# Mutations in a minibinder against sigma-70 region 2

## The starting interface

The starting design was a 92-residue helical minibinder directed at an actinomycete protein containing an RNA polymerase sigma-70 region 2 domain.

Target sequence: MRGKDPGRLSARSNPTLKDRPMLMALAFRMVGSTHDAEDVVQETYARWYAMSPSARAGIKSATAWLVRVAGRICLDHLGSARVRREKYTGEWLP

Starting binder: MEIDRLIEILKDILEHMEKRGEDVEEYLRRLREKGSKDRKTFKITEDYRFVDLLIAIYKEAKKNGFDPEELIKEVAEGMLEDLKEEKEELKQ

The two are predicted to dock like this:
């Protein structure tokens, strides 16, 4: 029964209500502050919904994507220097 | 810096998961402990924060009713792809 749970692991392409509590607990464990953890989770979902529908459709597991992105945001939070992300021409509005 | 080392660490973790035998959580904890004793990695403690993150994901997935090994595998694979793409971009 395990390893093949298409319905339980968020139906592959959409976040579910069960994702957010896990993301909050994960973020709090990593950053140690409820306020900072809330910011991580908000940014994670903001990135998910900023994607085009076609980009989201290519993601196999929304849960795994959300966890991966939240985790990277946590690591950036702890490491100070953000890995530069703006690939379009390298600059954004300062 | 540490992109090559992070890629190497993630590859080792994924290889361990495919070979089965040892509990993944125990392997991750041992990897974390080994890294804190290795002088080469003493000043790159941020590399082992990926291991700390994977341990945290394992624990929280388990507590929240997800399959922790499946989730860690998918997360680690995605992070590996992200780092490889980042490495390619730095060559430009």

All structures and effects described here came from computational prediction, not measurement, and real binding may differ.

The binder rested on the target's helices through its helices 3 and 4 and the loop between them. Its Phe50, Leu53, Ile57, Phe66, Leu71 and Val75 covered a largely nonpolar surface that included target Met22, Leu26, Met30, Thr63, Val67 and Leu75. Binder Glu60 and Asp82 formed salt bridges with target Arg29 and Arg68, respectively. Each step introduced several mutations together into the template, meaning the best design so far, and was compared with it.

## Helix 3 and its flanking loops

Step 1 made Glu60→Gln + Leu90→Tyr. Glu60 had lain against target Ala25 and Leu26 and paired with Arg29, while Leu90 had no stable contact. The pair was predicted to weaken binding. Gln60 kept the packing and reached target Met22, but the neutral amide lost the salt bridge, a plausible cost. Tyr90 stayed off the interface.

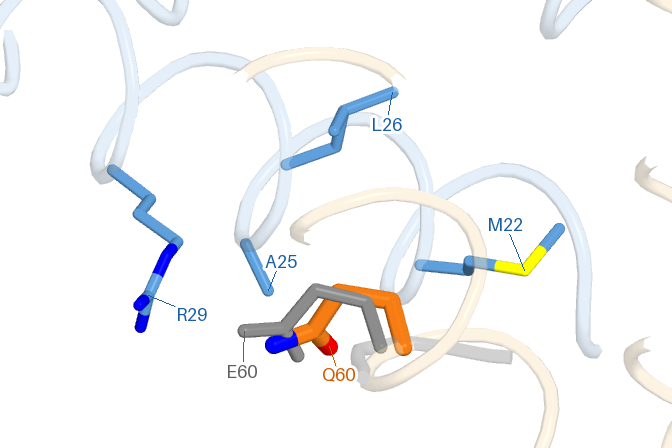
Glu60→Gln beside target Met22, Ala25, Leu26 and Arg29, with the old side chain gray, the new one orange and target residues blue. Only one of the repeated predictions is pictured each time, with dashes for its possible hydrogen bonds; the text follows the consensus of the predictions, so the two can differ.

Step 2 combined Glu46→Phe + Leu53→Asp. Glu46 had no lasting contact, whereas Leu53 sat on target Met30, Gly71 and Leu75. These mutations were predicted to impair binding severely, and no reliable pose emerged. Burying a carboxylate on that nonpolar patch would strip it of water without offering a partner, making Asp53 the likelier cause.

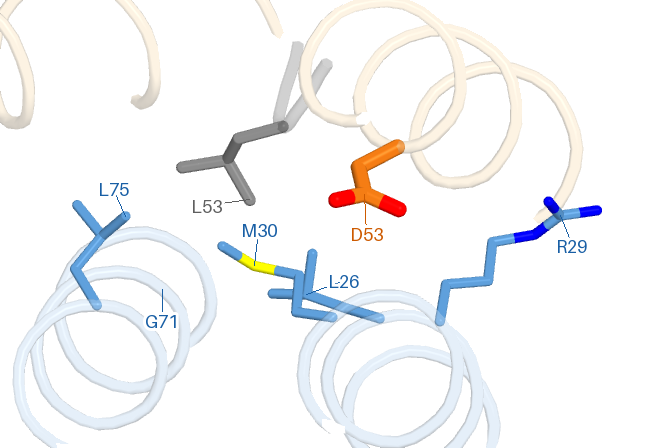
Leu53→Asp with target Leu26, Arg29, Met30, Gly71 and Leu75.

In step 3, Ala61→Val + Phe66→Asp replaced an alanine that grazed target Met22 and a loop ring that lay on target Lys18, Met22 and Thr63. The change was predicted to impair binding. The binder shifted, and Asp66 touched target Leu9 in place of the former partners, while Val61 still only grazed Met22. Losing the ring's nonpolar cover probably loosened this end of the interface.

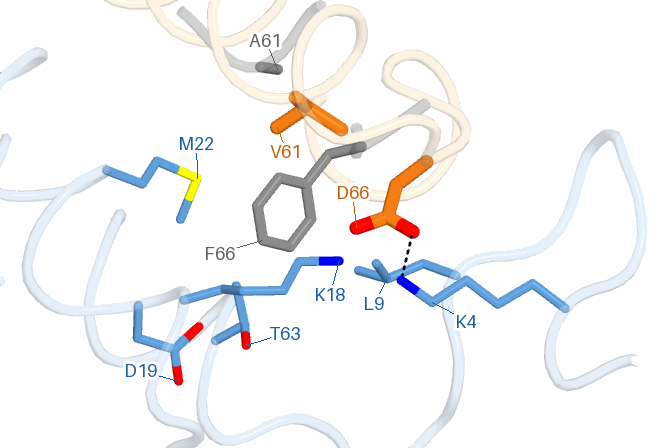
Phe66→Asp and Ala61→Val near target Lys18, Met22 and Thr63.

Step 4 introduced Thr45→Arg + Phe50→Val. Thr45 had no regular partner, and Phe50 leaned on target Leu75. Together they were predicted to improve binding, and this variant became the template. Val50 kept the Leu75 contact, so a small nonpolar side chain apparently sufficed, and Arg45 found no steady partner. The contacts did not explain the gain.

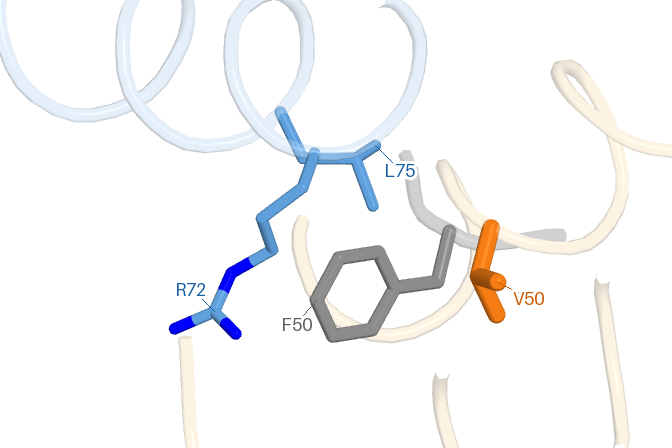
Phe50→Val next to target Arg72 and Leu75.

## The paired faces of helices 3 and 4

Step 5 tested Leu53→Val + Asp82→Gly, altering the leucine on target Met30, Gly71 and Leu75 and the aspartate paired with target Arg68. It was predicted to weaken binding greatly, with no dependable placement of the binder. Valine has a shorter reach than leucine, and glycine both removes the charge and tends to destabilize a helix. Either could have been responsible.

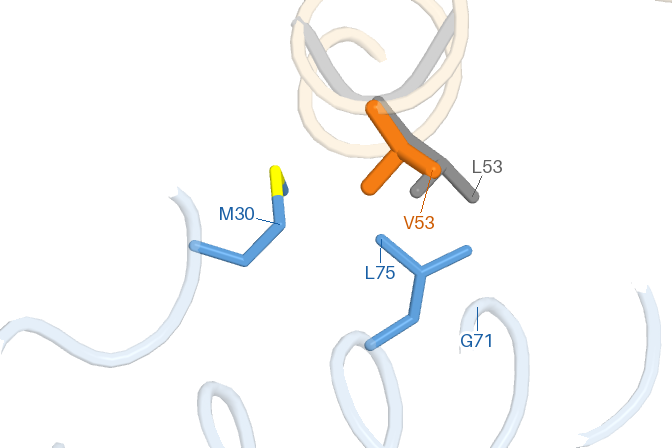
Leu53→Val laid onto the earlier design's pose, with target Met30, Gly71 and Leu75.

Step 6 comprised Ile57→Tyr + Glu60→Tyr + Asn64→Gln + Glu70→Gln. In the template, Ile57 touched target Leu26 and Val67, and Glu60 touched target Met22, Ala25 and Leu26. Asn64 met Met22 and made a backbone hydrogen bond with target Lys18, while Glu70 had no steady contact. The set was predicted to impair binding sharply. In a shifted pose, both tyrosines lost Leu26, Gln64 disengaged, and binder Phe66 left target Met22 and Thr63. Two large rings may have been too much for this closely fitted face.

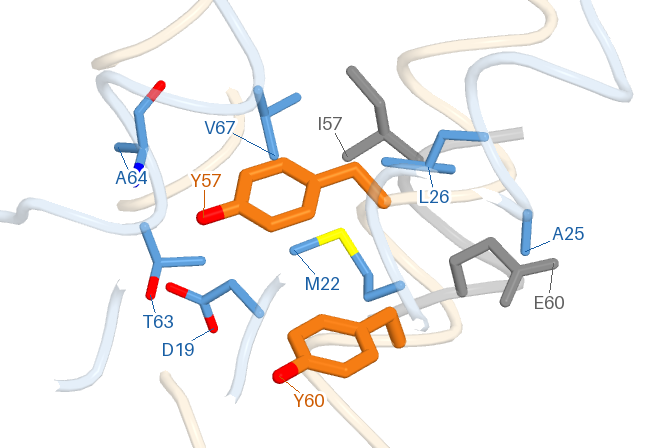
Ile57→Tyr and Glu60→Tyr near target Met22, Ala25, Leu26, Thr63 and Val67.

In step 7, Asp52→Ser + Gly78→Ile changed an aspartate resting on target Met30 and a glycine that skimmed target Arg68. This was predicted to weaken binding substantially. Ser52 hardly reached Met30, while Ile78 pressed on target Ala64, Trp65 and Arg68. The binder moved, gaining polar contacts elsewhere but losing the salt bridge from its Glu86 to target Arg72. Glycine may have allowed a close approach that isoleucine obstructed.

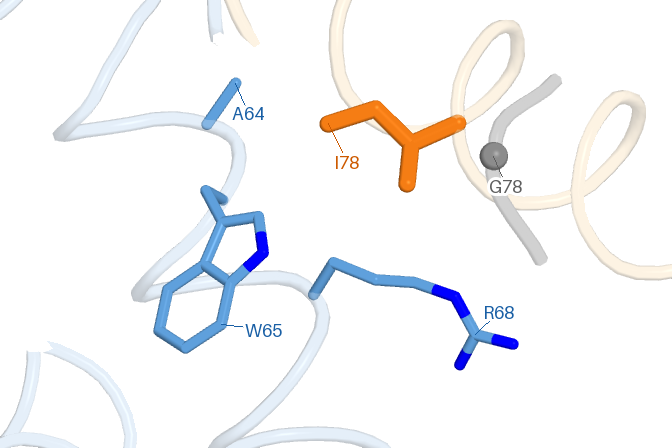
Gly78→Ile against target Ala64, Trp65 and Arg68.

Step 8 made Leu53→Trp + Met79→Phe, enlarging the leucine on target Met30, Gly71 and Leu75 and the methionine along target Arg68 and Arg72. The two were predicted to impair binding. Trp53 left Leu75 but spread onto target Leu26, Val67, Ala70 and Cys74, and Phe79 added target Gly71 and Leu75. Broader contact did not help, perhaps because two rigid rings competed for neighboring space.

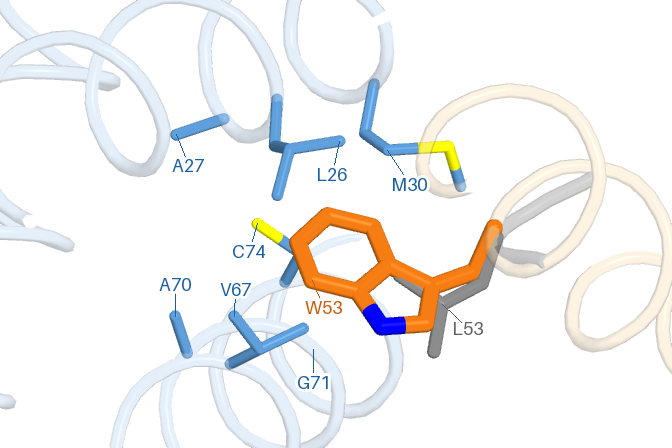
Leu53→Trp among target Leu26, Met30, Val67, Ala70, Gly71 and Cys74.

Step 9 paired Ala61→Ile + Val75→Glu. Ala61 had only brushed target Met22, while Val75 packed against target Val67 and Arg68. The pair was predicted to impair binding severely and gave no trustworthy complex. Despite the nearby arginine, position 75 seemed to need nonpolar packing, which glutamate supplies poorly. Crowding by Ile61 could also have contributed.

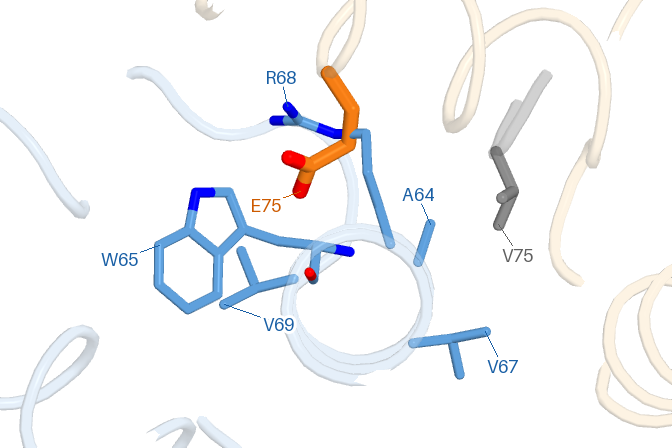
Val75→Glu laid onto the earlier design's pose, near target Ala64, Val67 and Arg68.

Step 10 brought together Leu53→Val + Phe66→Trp + Glu74→Gln + Asp82→Val. The original residues contacted, respectively, the target's Met30 patch, its Met22 and Thr63, its Ala64 and its Arg68. The combination was predicted to weaken binding greatly, and the pose was left uncertain. As in step 5, a shortened residue 53 accompanied loss of the acid at 82, so little could be concluded about Trp66 or Gln74.

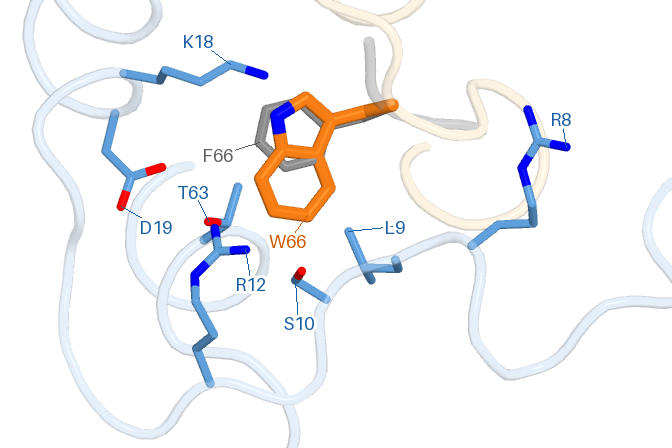
Phe66→Trp laid onto the earlier design's pose, near target Arg12, Lys18 and Thr63.

## The interface rim and neighboring core

Step 11 consisted of Glu46→Leu + Lys59→Arg + Ala61→Leu + Asp82→Asn. Glu46 had lightly touched target Leu78, Gly79 and Arg82, and Lys59 lay near the like charge of target Arg29. Ala61 grazed target Met22, and Asp82 paired with target Arg68. These were predicted to impair binding strongly, leaving no credible docking arrangement. Asparagine keeps aspartate's shape without its charge, again suggesting a need for an acid, although bulk at 61 or the lost charge at 46 might also have mattered.

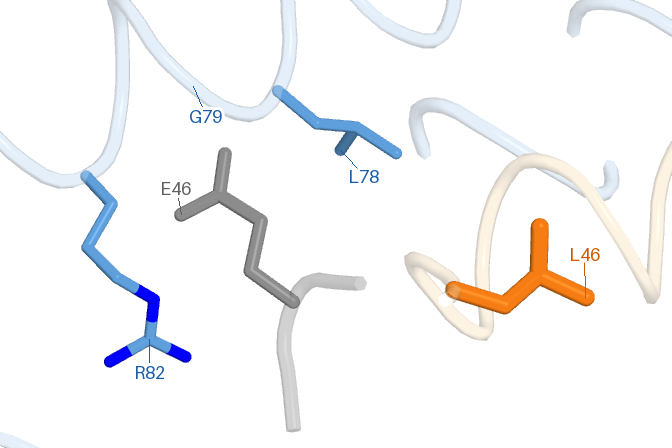
Glu46→Leu laid onto the earlier design's pose, beside target Leu78, Gly79 and Arg82.

Step 12 introduced Arg20→Trp + Phe66→Ser + Glu74→Val + Glu86→Trp. Arg20 had no stable contact, Phe66 covered target Met22 and Thr63, Glu74 touched target Ala64, and Glu86 paired with target Arg72. The variant was predicted to weaken binding. Ser66 scarcely reached Thr63, Val74 added target Arg68, and Trp86 traded the salt bridge for contact with target Gly79. The pose shifted, drawing binder Leu53 off target Gly71 and Leu75. Loss of the loop's ring and of the ion pair were both plausible causes.

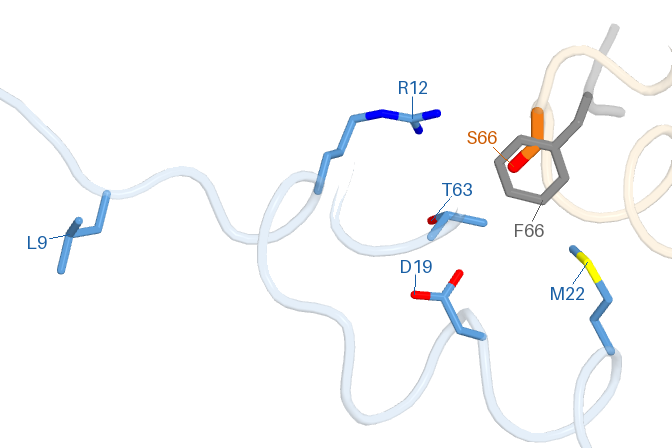
Phe66→Ser near target Met22 and Thr63.

In step 13, Leu53→Ile + Gly78→Trp altered the residues facing the target's Met30 patch and its Arg68. They were predicted to impair binding markedly. Ile53 kept leucine's partners, and Trp78 lay on target Ala64, Trp65 and Arg68, but binder Ala56 and Glu60 lost contact with target Arg29 and Leu26, respectively. As in step 7, bulk at 78 may have propped the surfaces apart, though isoleucine's different branching could not be excluded.

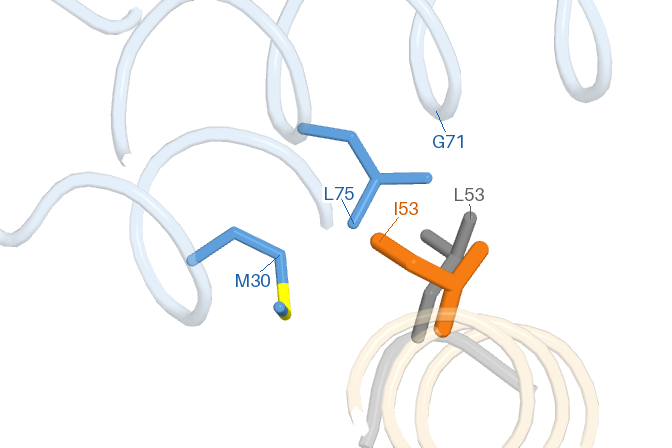
Leu53→Ile with target Met30, Gly71 and Leu75.

Step 14 made Glu70→Gln + Leu83→Glu. Glu70 had no persistent contact, and Leu83 just reached target Arg72. The pair was predicted to weaken binding greatly. Neither new side chain engaged the target steadily, so Glu83 gained no salt bridge. These small contact changes did not account for so large an effect.

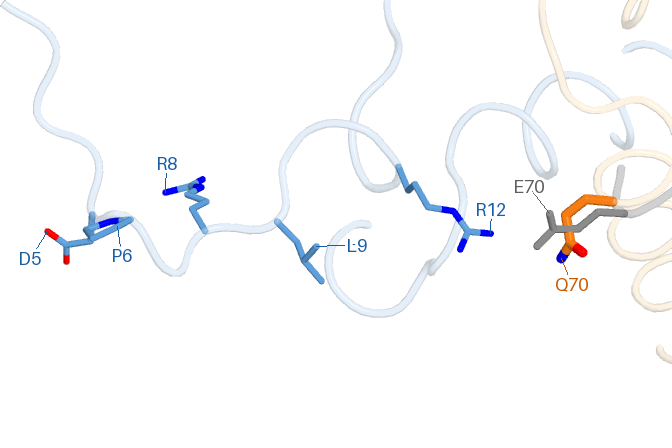
Glu70→Gln near target Arg8, Leu9 and Arg12.

Step 15 combined Glu46→Phe + Asp67→Thr + Glu74→Gln + Asp82→Glu. Glu46 had brushed the target around its Arg82, Asp67 had no steady partner, Glu74 touched target Ala64, and Asp82 paired with target Arg68. The set was predicted to leave binding essentially unchanged, and the template was retained. Phe46 and Thr67 stayed off the target, Gln74 kept Ala64, and Glu82 bridged target Arg68 and Arg72. Either acid thus seemed acceptable at 82, and tolerance of Phe46 pointed further toward Asp53 in step 2.

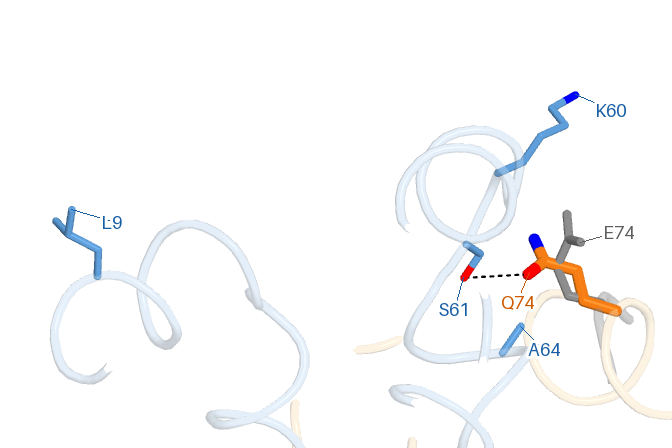
Glu74→Gln near target Ser61 and Ala64.

Step 16 tested Val50→Phe + Asp82→Arg, replacing the valine on target Leu75 and the acid facing target Arg68. This was predicted to impair binding severely, and the binder could not be placed with confidence. Phe50 had been compatible with the starting pose, so repulsion between the new arginine and the target's arginines was the more probable cause.

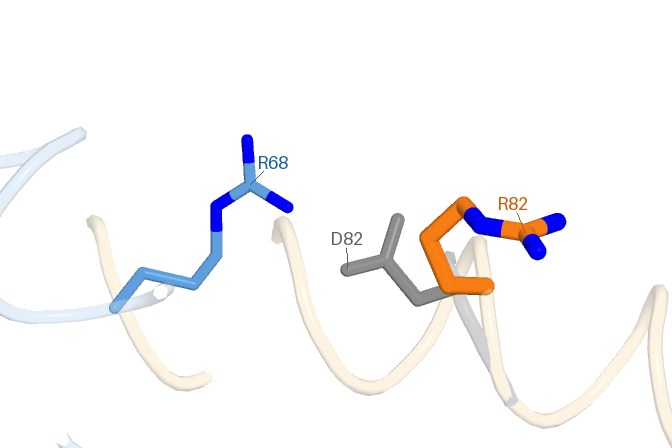
Asp82→Arg laid onto the earlier design's pose, facing target Arg68.

Step 17 comprised Ala56→Ile + Ile57→Thr + Asn64→Phe + Leu83→Tyr. Ala56 had touched target Arg29, and Ile57 target Leu26 and Val67. Asn64 contacted target Lys18 and Met22, while Leu83 grazed target Arg72. The four were predicted to strengthen binding and were carried forward as the new template.

Ile56 spread across target Leu26, Arg29 and Met30, while the smaller Thr57 kept only Val67. Phe64 preserved the backbone hydrogen bond to Lys18 and covered target Pro21 and Met22. Tyr83 lay along Arg72 and hydrogen-bonded to it, and binder Asp82 gained a salt bridge to the same arginine. Better coverage of nonpolar edges and fuller engagement of Arg72 probably outweighed a few lost contacts, but no single mutation could be credited.

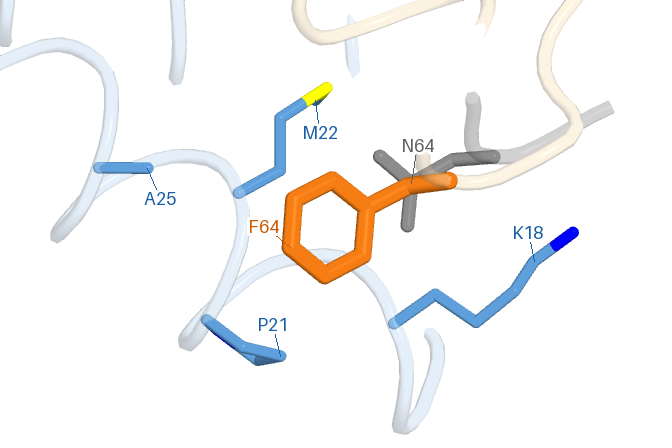
Asn64→Phe beside target Lys18, Pro21, Met22 and Ala25.

Step 18 made Phe42→Glu + Glu70→Gln. Phe42 had rested on target Pro94, and Glu70 lightly touched target Arg12. The pair was predicted to have little effect on binding and was not kept. Glu42 lost the proline contact, which therefore appeared dispensable, and Gln70 still brushed Arg12. Tolerance of Gln70 here suggested that Glu83 had been the problem in step 14, although the templates differed.

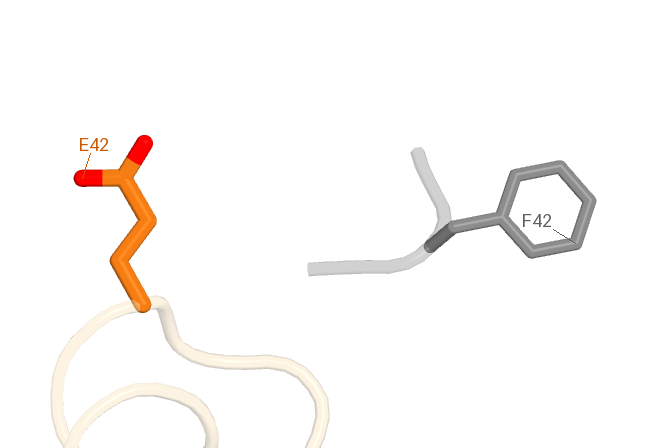
Phe42→Glu, with the old binder laid onto the new pose and no target residue close enough to draw.

## The resulting interface

The best design came from step 17 and carried Thr45→Arg + Phe50→Val + Ala56→Ile + Ile57→Thr + Asn64→Phe + Leu83→Tyr. It was predicted to bind better than the starting design, with a confidently modelled interface.

Final binder: MEIDRLIEILKDILEHMEKRGEDVEEYLRRLREKGSKDRKTFKIREDYRVVDLLIITYKEAKKFGFDPEELIKEVAEGMLEDYKEEKEELKQ

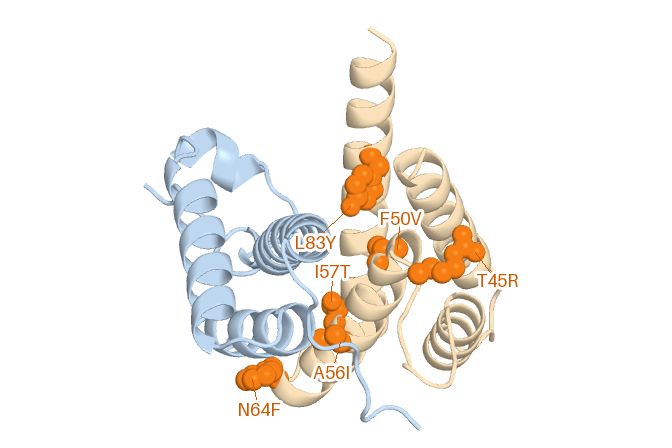
The whole final complex, with the target pale blue, the binder pale orange and side chains that differ from the start as orange spheres.

The predictions favored a closely fitted nonpolar center. On the binder, this meant Leu53 and Ile56 over target Leu26 and Met30, Val50 on target Leu75, and Thr57 and Val75 against target Val67. At one end, binder Phe64, Phe66 and Leu71 enclosed target Met22. Around this center, the target's arginines were best met by acids: binder Glu60 at Arg29, an acid at 82 facing Arg68 and Arg72, and Glu86 at Arg72, supported by Met79 and Tyr83. Binder positions 42, 46, 67, 70 and 74 appeared more permissive.

The predictions disfavored variants that replaced Leu53 or Phe66, put a charge at 75 or 83, enlarged Ala61 or Gly78, or removed the acid at 60 or 82. Because mutations always came in groups, these preferences remained inferences. Overall, the modelled target preferred a snug hydrophobic fit bordered by well-placed negative charges, and extra bulk alone was no advantage.